Side-chain swaps in a nanobody directed at the toxin RelE

The target is the addiction module toxin RelE from the Parcubacteria group, possibly one domain of it: MASVKWSGSALQDLEKLDKVIGKRIVEKVGWLEQNFFDIVPERLHRDLRDLYKLRVGDYRAVYSVNQGLIIIEKVGHRRDIYK

The starting binder is a nanobody of 121 residues: QVQLVESGGGLVQPGGSLRLSCAASGFVFYAFYMNWVRQPPGKGLEWVSGISPFGGTTTYADSVEGRFTIIRDNDKKMVYLQMTSLKTEDTAVYYCARYWTSSPRGQEDHEGQGTQVTVSS

Numbering runs sequentially along each chain and follows no antibody scheme. All structures and binding changes here are computed predictions, not measurements.

The site has a helical face and a strand edge. On the helices, binder V28 and F32 rest against target L14 and L11, respectively. Binder Y30 covers target G22, K23 and V26, binder F54 meets K23, V26 and E27, and binder D75 forms a salt bridge with K19. At the strands, binder W100 lies against target K5 and L69, while binder S102 hydrogen-bonds to the V4 backbone and to E33. Each variant is built on the baseline, the best design so far, and swaps always name binder residues.

Y30W with S103K gives a predicted loss of affinity. Y30 covered the helical face, whereas S103 only grazed target S3 and E33. The variant cannot be placed reliably on the target, so contacts do not show which larger side chain is responsible.

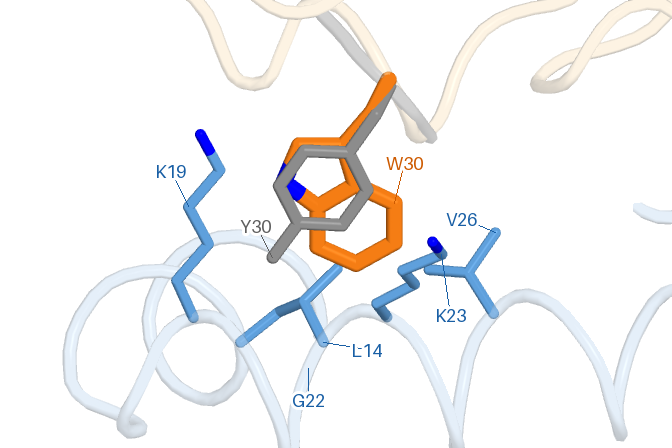
Y30W overlaid on the baseline pose near target G22, K23 and V26, with the old side chain gray, the new one orange and target residues blue. Here and below, any dashes link polar atoms that lie close in one sampled model; the text goes by what most predictions agree on, which may be fewer bonds.

With F54V and S103G, predicted affinity improves greatly over the baseline. The smaller V54 keeps target V26 and E27 but leaves K23, and G103 gives up serine's faint contacts. A compact side chain may fit the helix better, or glycine may let its loop relax. Both swaps enter the baseline.

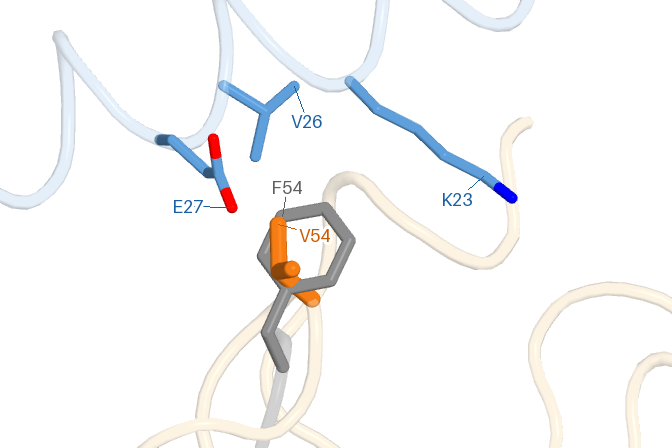
F54V beside target K23, V26 and E27.

V28I and T101Q are expected to lower affinity sharply. I28 meets target L14 and E15 as valine did, and Q101 lies against target S3 and hydrogen-bonds to it, where threonine only brushed the strands. The contacts do not explain the loss, and an added hydrogen bond evidently guarantees no gain.

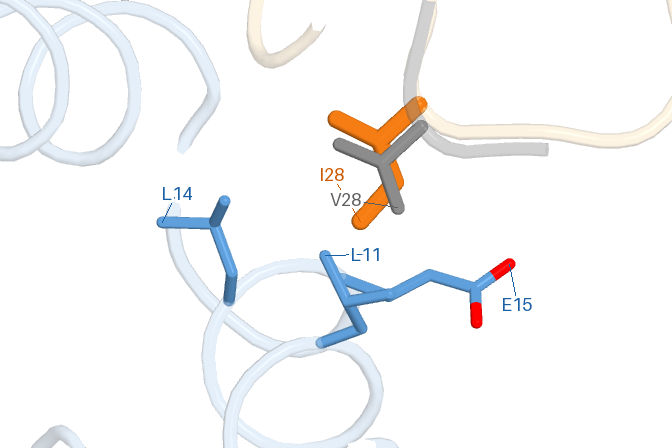
V28I beside target L11, L14 and E15.

Once Y30F, F32K and P53I are made, the modelled interaction is severely undermined, and no dependable pose remains. Position 30 loses its hydroxyl, and isoleucine replaces a rigid proline near target V26. Lysine also brings charge to where F32 met target L11, plausibly a poor match for that hydrophobic residue.

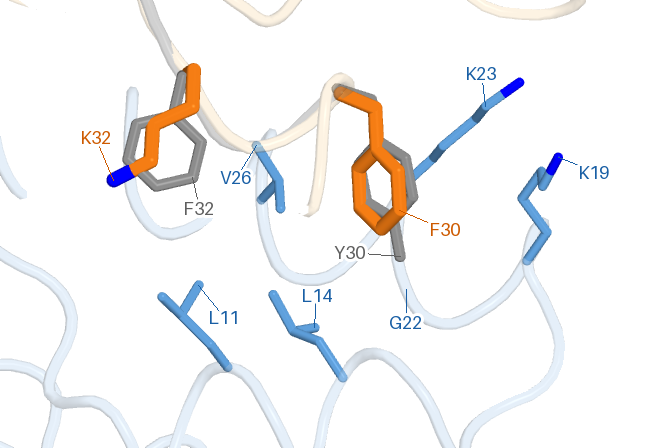
Y30F and F32K overlaid on the baseline pose near target L11, G22, K23 and V26.

For Y30L, T101Y and G103K, the prediction is a large loss of affinity. Leucine removes the ring that spanned target K19, G22, K23 and V26, while the other swaps add bulk near the strand edge. The resulting pose is too uncertain to separate these effects.

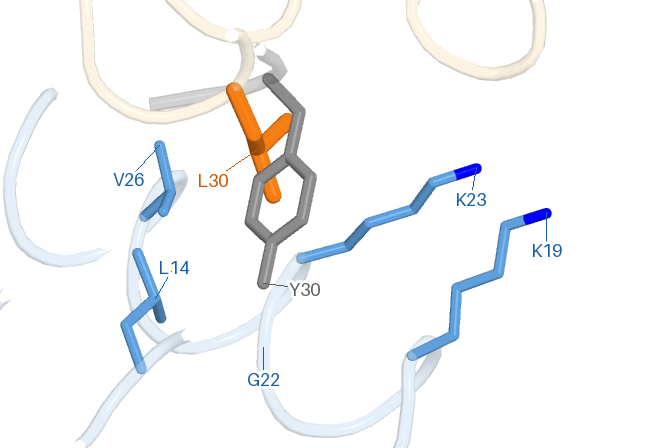
Y30L beside target K19, G22, K23 and V26.

With Y30M and S102G, computed affinity falls below the baseline. M30 keeps most of tyrosine's contacts, exchanging target K19 for L14, but G102 loses the hydrogen bonds to target V4 and E33. Glycine can still make backbone bonds, so their loss may reflect a looser loop. Elsewhere, binder T101 gains contact with target S3, and binder D75 loses the salt bridge it makes to target K23 in this baseline.

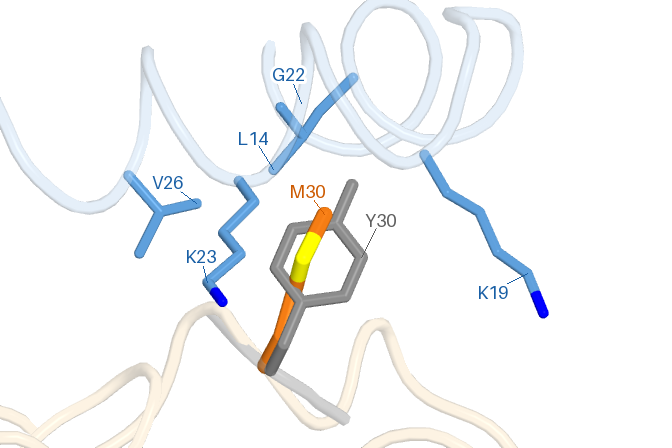
Y30M beside target L14, K19, G22, K23 and V26.

F32W and P53M are expected to reduce affinity. W32 stays on target L11, and M53 reaches target V4, W6, V26 and V29, where proline only skimmed V26. Binder A31 gains a backbone hydrogen bond to target W6, but binder S102 loses a bond to the V4 backbone. The extra packing may come at the expense of alignment along the strand.

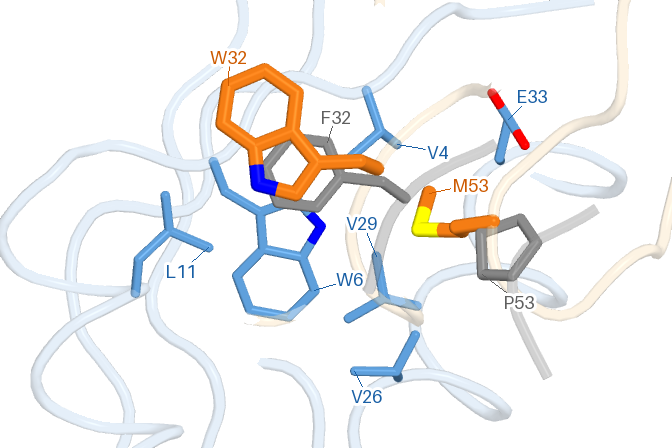
P53M and F32W among target V4, W6, L11, V26 and V29.

Once A31R and Y33R are introduced, the predicted interaction is much weaker, with no trustworthy pose. A31 sat just within reach of target W6, L11, L14 and V26, a hydrophobic patch probably ill suited to a long, charged side chain. Any attraction between R33 and target E33, which tyrosine lightly touched, appears insufficient to compensate.

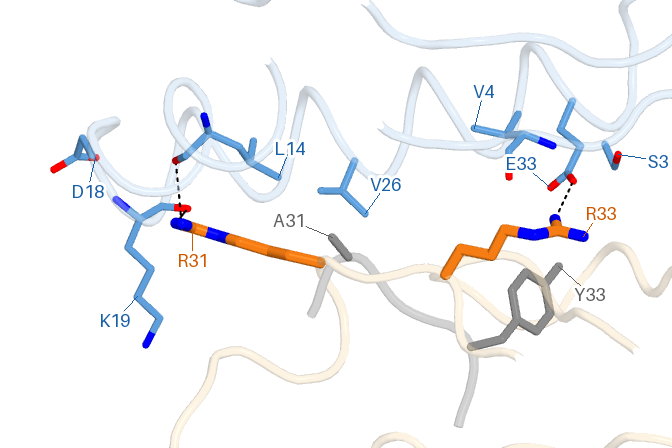
A31R and Y33R with target L14, D18, V26 and E33.

Y30S with A31N brings a large predicted loss of affinity. The binder has no settled placement, so the reason is inferred: serine cannot cover the helix as tyrosine did, and asparagine puts a polar amide into alanine's hydrophobic surroundings.

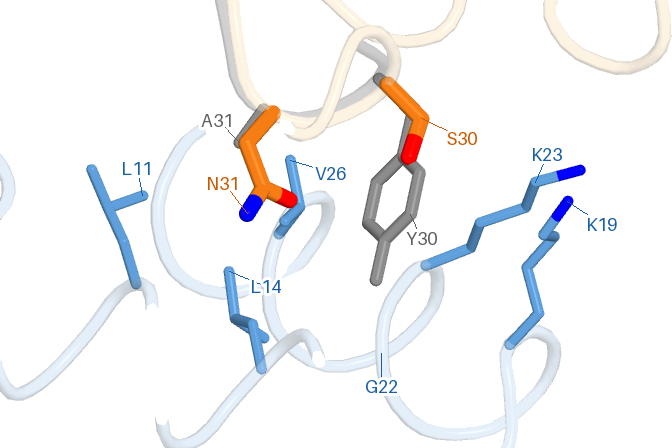
Y30S and A31N overlaid on the baseline pose near target L11, L14, K23 and V26.

With F32W and S102Y, modelled affinity is diminished relative to the baseline. W32 again preserves contact with target L11, whereas Y102 loses serine's hydrogen bonds to target V4 and E33 and finds no lasting partner. Tyrosine also carries a hydroxyl, but probably holds it too far from the backbone to stand in for serine.

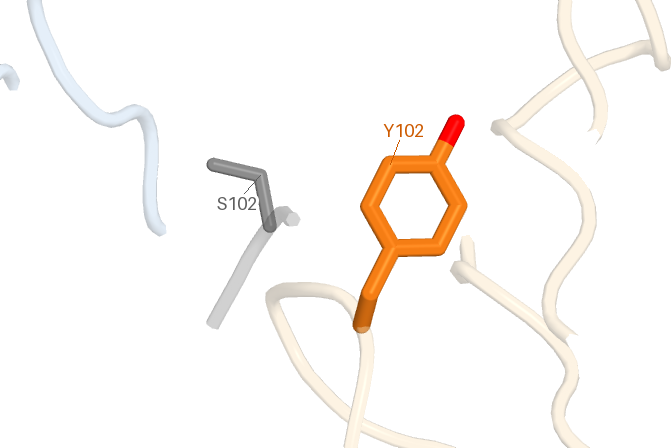
S102Y, with the baseline binder overlaid on the new pose and no target residue near enough to draw.

F32I and P53V are expected to lower affinity greatly, and the variant has no reliable pose. Both new residues are hydrophobic, so the problem may be shape: isoleucine replaces the flat ring on target L11, and valine removes proline's backbone constraint near target V26.

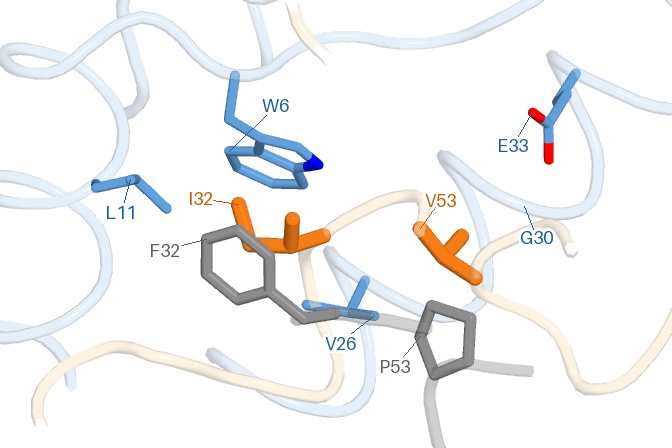
F32I and P53V with target W6, L11 and V26.

Once A31F, S102T and G103A are made, the computed interaction is badly undermined and its geometry is uncertain. Phenylalanine may overfill the space between A31 and the target. The methyl groups added at 102 and 103 could also disturb the loop's pairing with target V4.

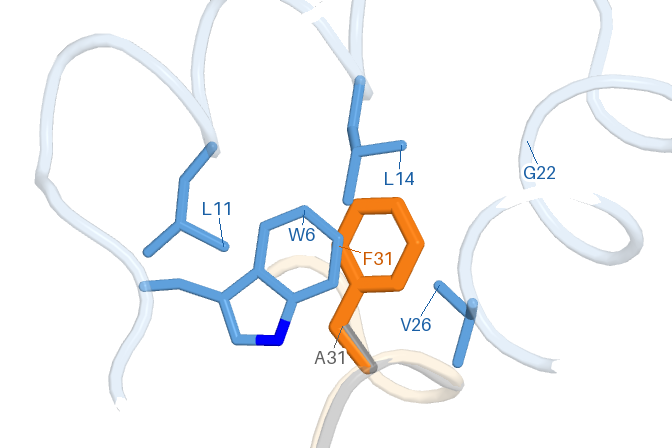
A31F overlaid on the baseline pose near target W6, L11, L14 and V26.

For A31Y, W100M and S102K, the predicted outcome is a steep loss of affinity, again without a credible pose. A ring replaces the small A31, the indole on target K5 is removed, and lysine replaces the serine bonded to target V4 and E33. Any of these could contribute.

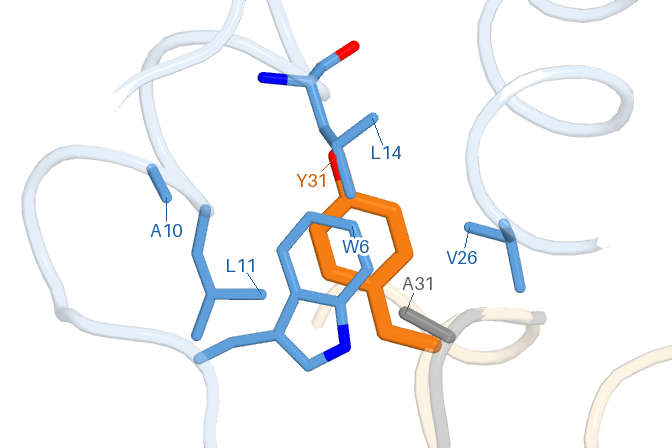
A31Y overlaid on the baseline pose near target W6, A10, L11, L14 and V26.

With G55S and Q107T, predicted affinity rises above the baseline. S55 brushes target E27, where glycine had no stable contact, and position 107 has no steady partner before or after. The neighbouring binder V54 now reaches target K23, suggesting an indirect benefit from a small shift in the loop. Both swaps are carried forward.

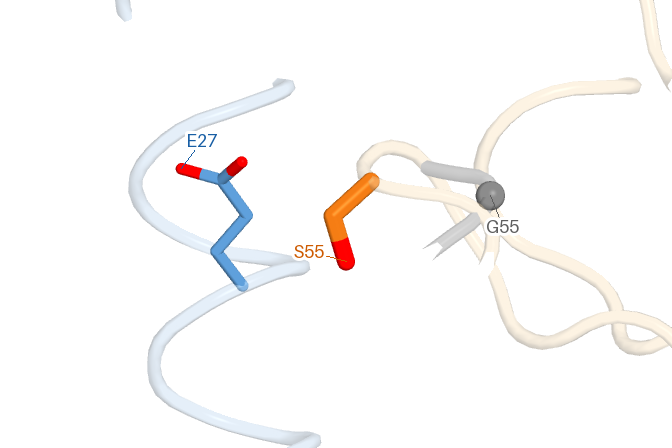
G55S beside target E27.

Y33H, S55E and W100E are expected to raise affinity. E100 lies against target K5 as tryptophan did and adds a salt bridge to it. H33 gives up the hydrogen bond that Y33 makes to target E33 in this baseline, and E55, like serine, only grazes target E27. The charge pairing is a plausible source of the gain, although no variant isolates it. All three swaps join the baseline.

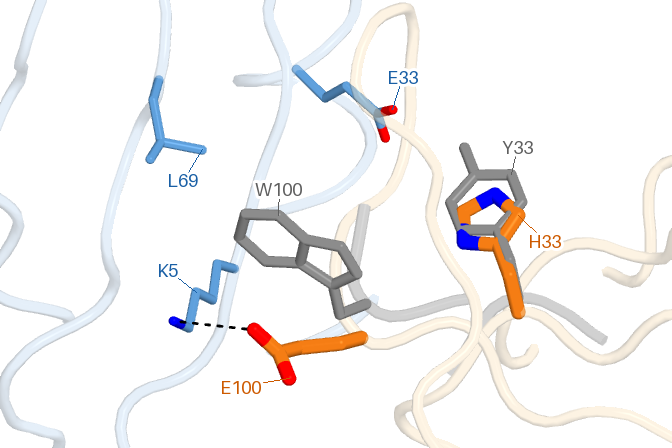
W100E and Y33H with target K5, E33 and L69.

Once H33N, S102F and R105V are made, the modelled interaction is greatly weakened. In the baseline, S102 hydrogen-bonds to target S3, V4 and E33, and R105 to target S3 and the Q67 backbone. F102 instead rests on target L69, N33 and V105 hold no stable contact, and binder E100 loses its salt bridge. Hydrophobic contact seems a poor substitute for this polar network.

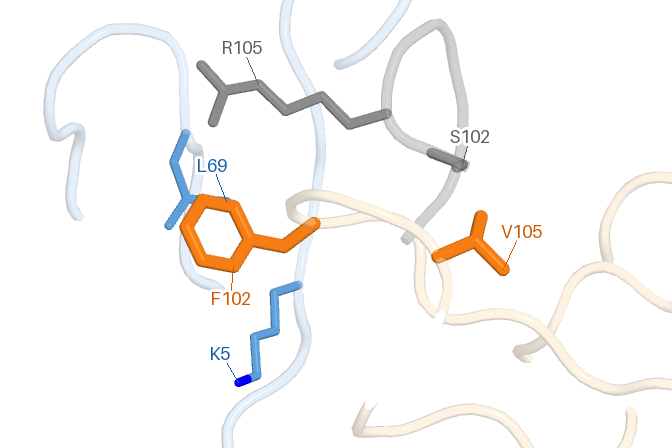
S102F and R105V near target K5 and L69, with the baseline binder overlaid on the new pose.

G103I with R105P gives essentially no change in predicted affinity, and the baseline stands. I103 trades glycine's backbone hydrogen bond to target E33 for packing against target S3, while P105 loses arginine's contacts. Either those interactions contribute little or the new residues compensate for them.

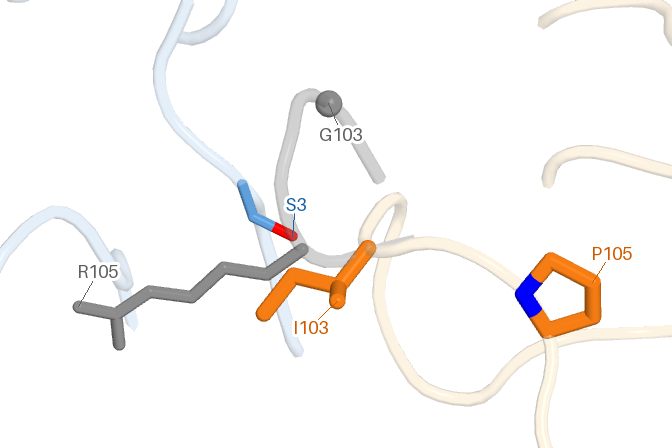
G103I and R105P near target S3, with the baseline binder overlaid on the new pose.

With Y30F, V54I and R105Y, computed affinity drops far below the baseline. F30 and I54 keep the same partners on the helix, and Y105 loses target S3 and Q67. Since a similar loss was tolerated in the variant carrying R105P, the contacts alone do not explain the drop. The missing hydroxyl at 30 or the extra bulk at 54 may matter.

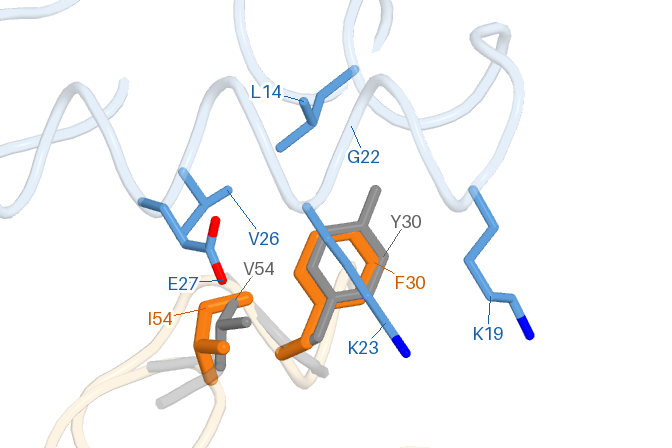
Y30F and V54I beside target G22, K23, V26 and E27.

V54E and G103F are expected to lower affinity markedly, leaving no dependable pose. Glutamate puts a negative charge where valine met hydrophobic V26 and acidic E27 of the target, probably a mismatch despite the nearby K23. Phenylalanine may also crowd the spot where glycine bonded to target E33, although isoleucine was accommodated there.

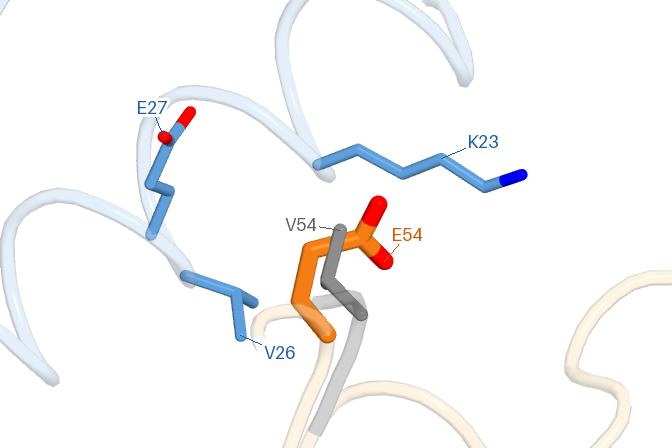
V54E beside target K23, V26 and E27.

The best design overall carries Y33H, F54V, G55E, W100E, S103G and Q107T: QVQLVESGGGLVQPGGSLRLSCAASGFVFYAFHMNWVRQPPGKGLEWVSGISPVEGTTTYADSVEGRFTIIRDNDKKMVYLQMTSLKTEDTAVYYCARYETSGPRGTEDHEGQGTQVTVSS

Its predicted binding is far better than that of the starting design, and its interface is modelled with moderate confidence.

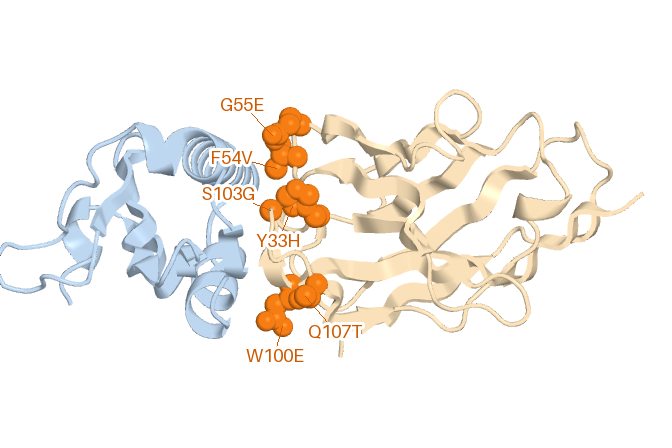
The whole final complex, with the target pale blue, the binder pale orange and side chains that differ from the start as orange spheres.

Because swaps were always made in groups, the preferences of individual positions are inferences. On the target's helical face, the predictions favor closely fitted, largely hydrophobic side chains: binder V28 against L14 and E15, F32 against L11, Y30 across G22, K23 and V26, P53 against V26, and a compact V54 against K23, V26 and E27. Alanine suits position 31. Every variant that replaces binder Y30, A31, F32 or P53 fares worse, even when the replacement is conservative.

At the strand edge, the predictions favor polar complementarity: serine at binder position 102 to pair with target V4 and hydrogen-bond to S3 and E33, and glutamate at 100 opposite target K5. Binder G103, P104 and R105 extend the contact over target E33, M1, S3 and Q67, with some latitude at 103 and 105. The predictions argue against enlarging position 31, placing charge at 32 or 54, and trading the hydrogen bonds of S102 for additional hydrophobic contact.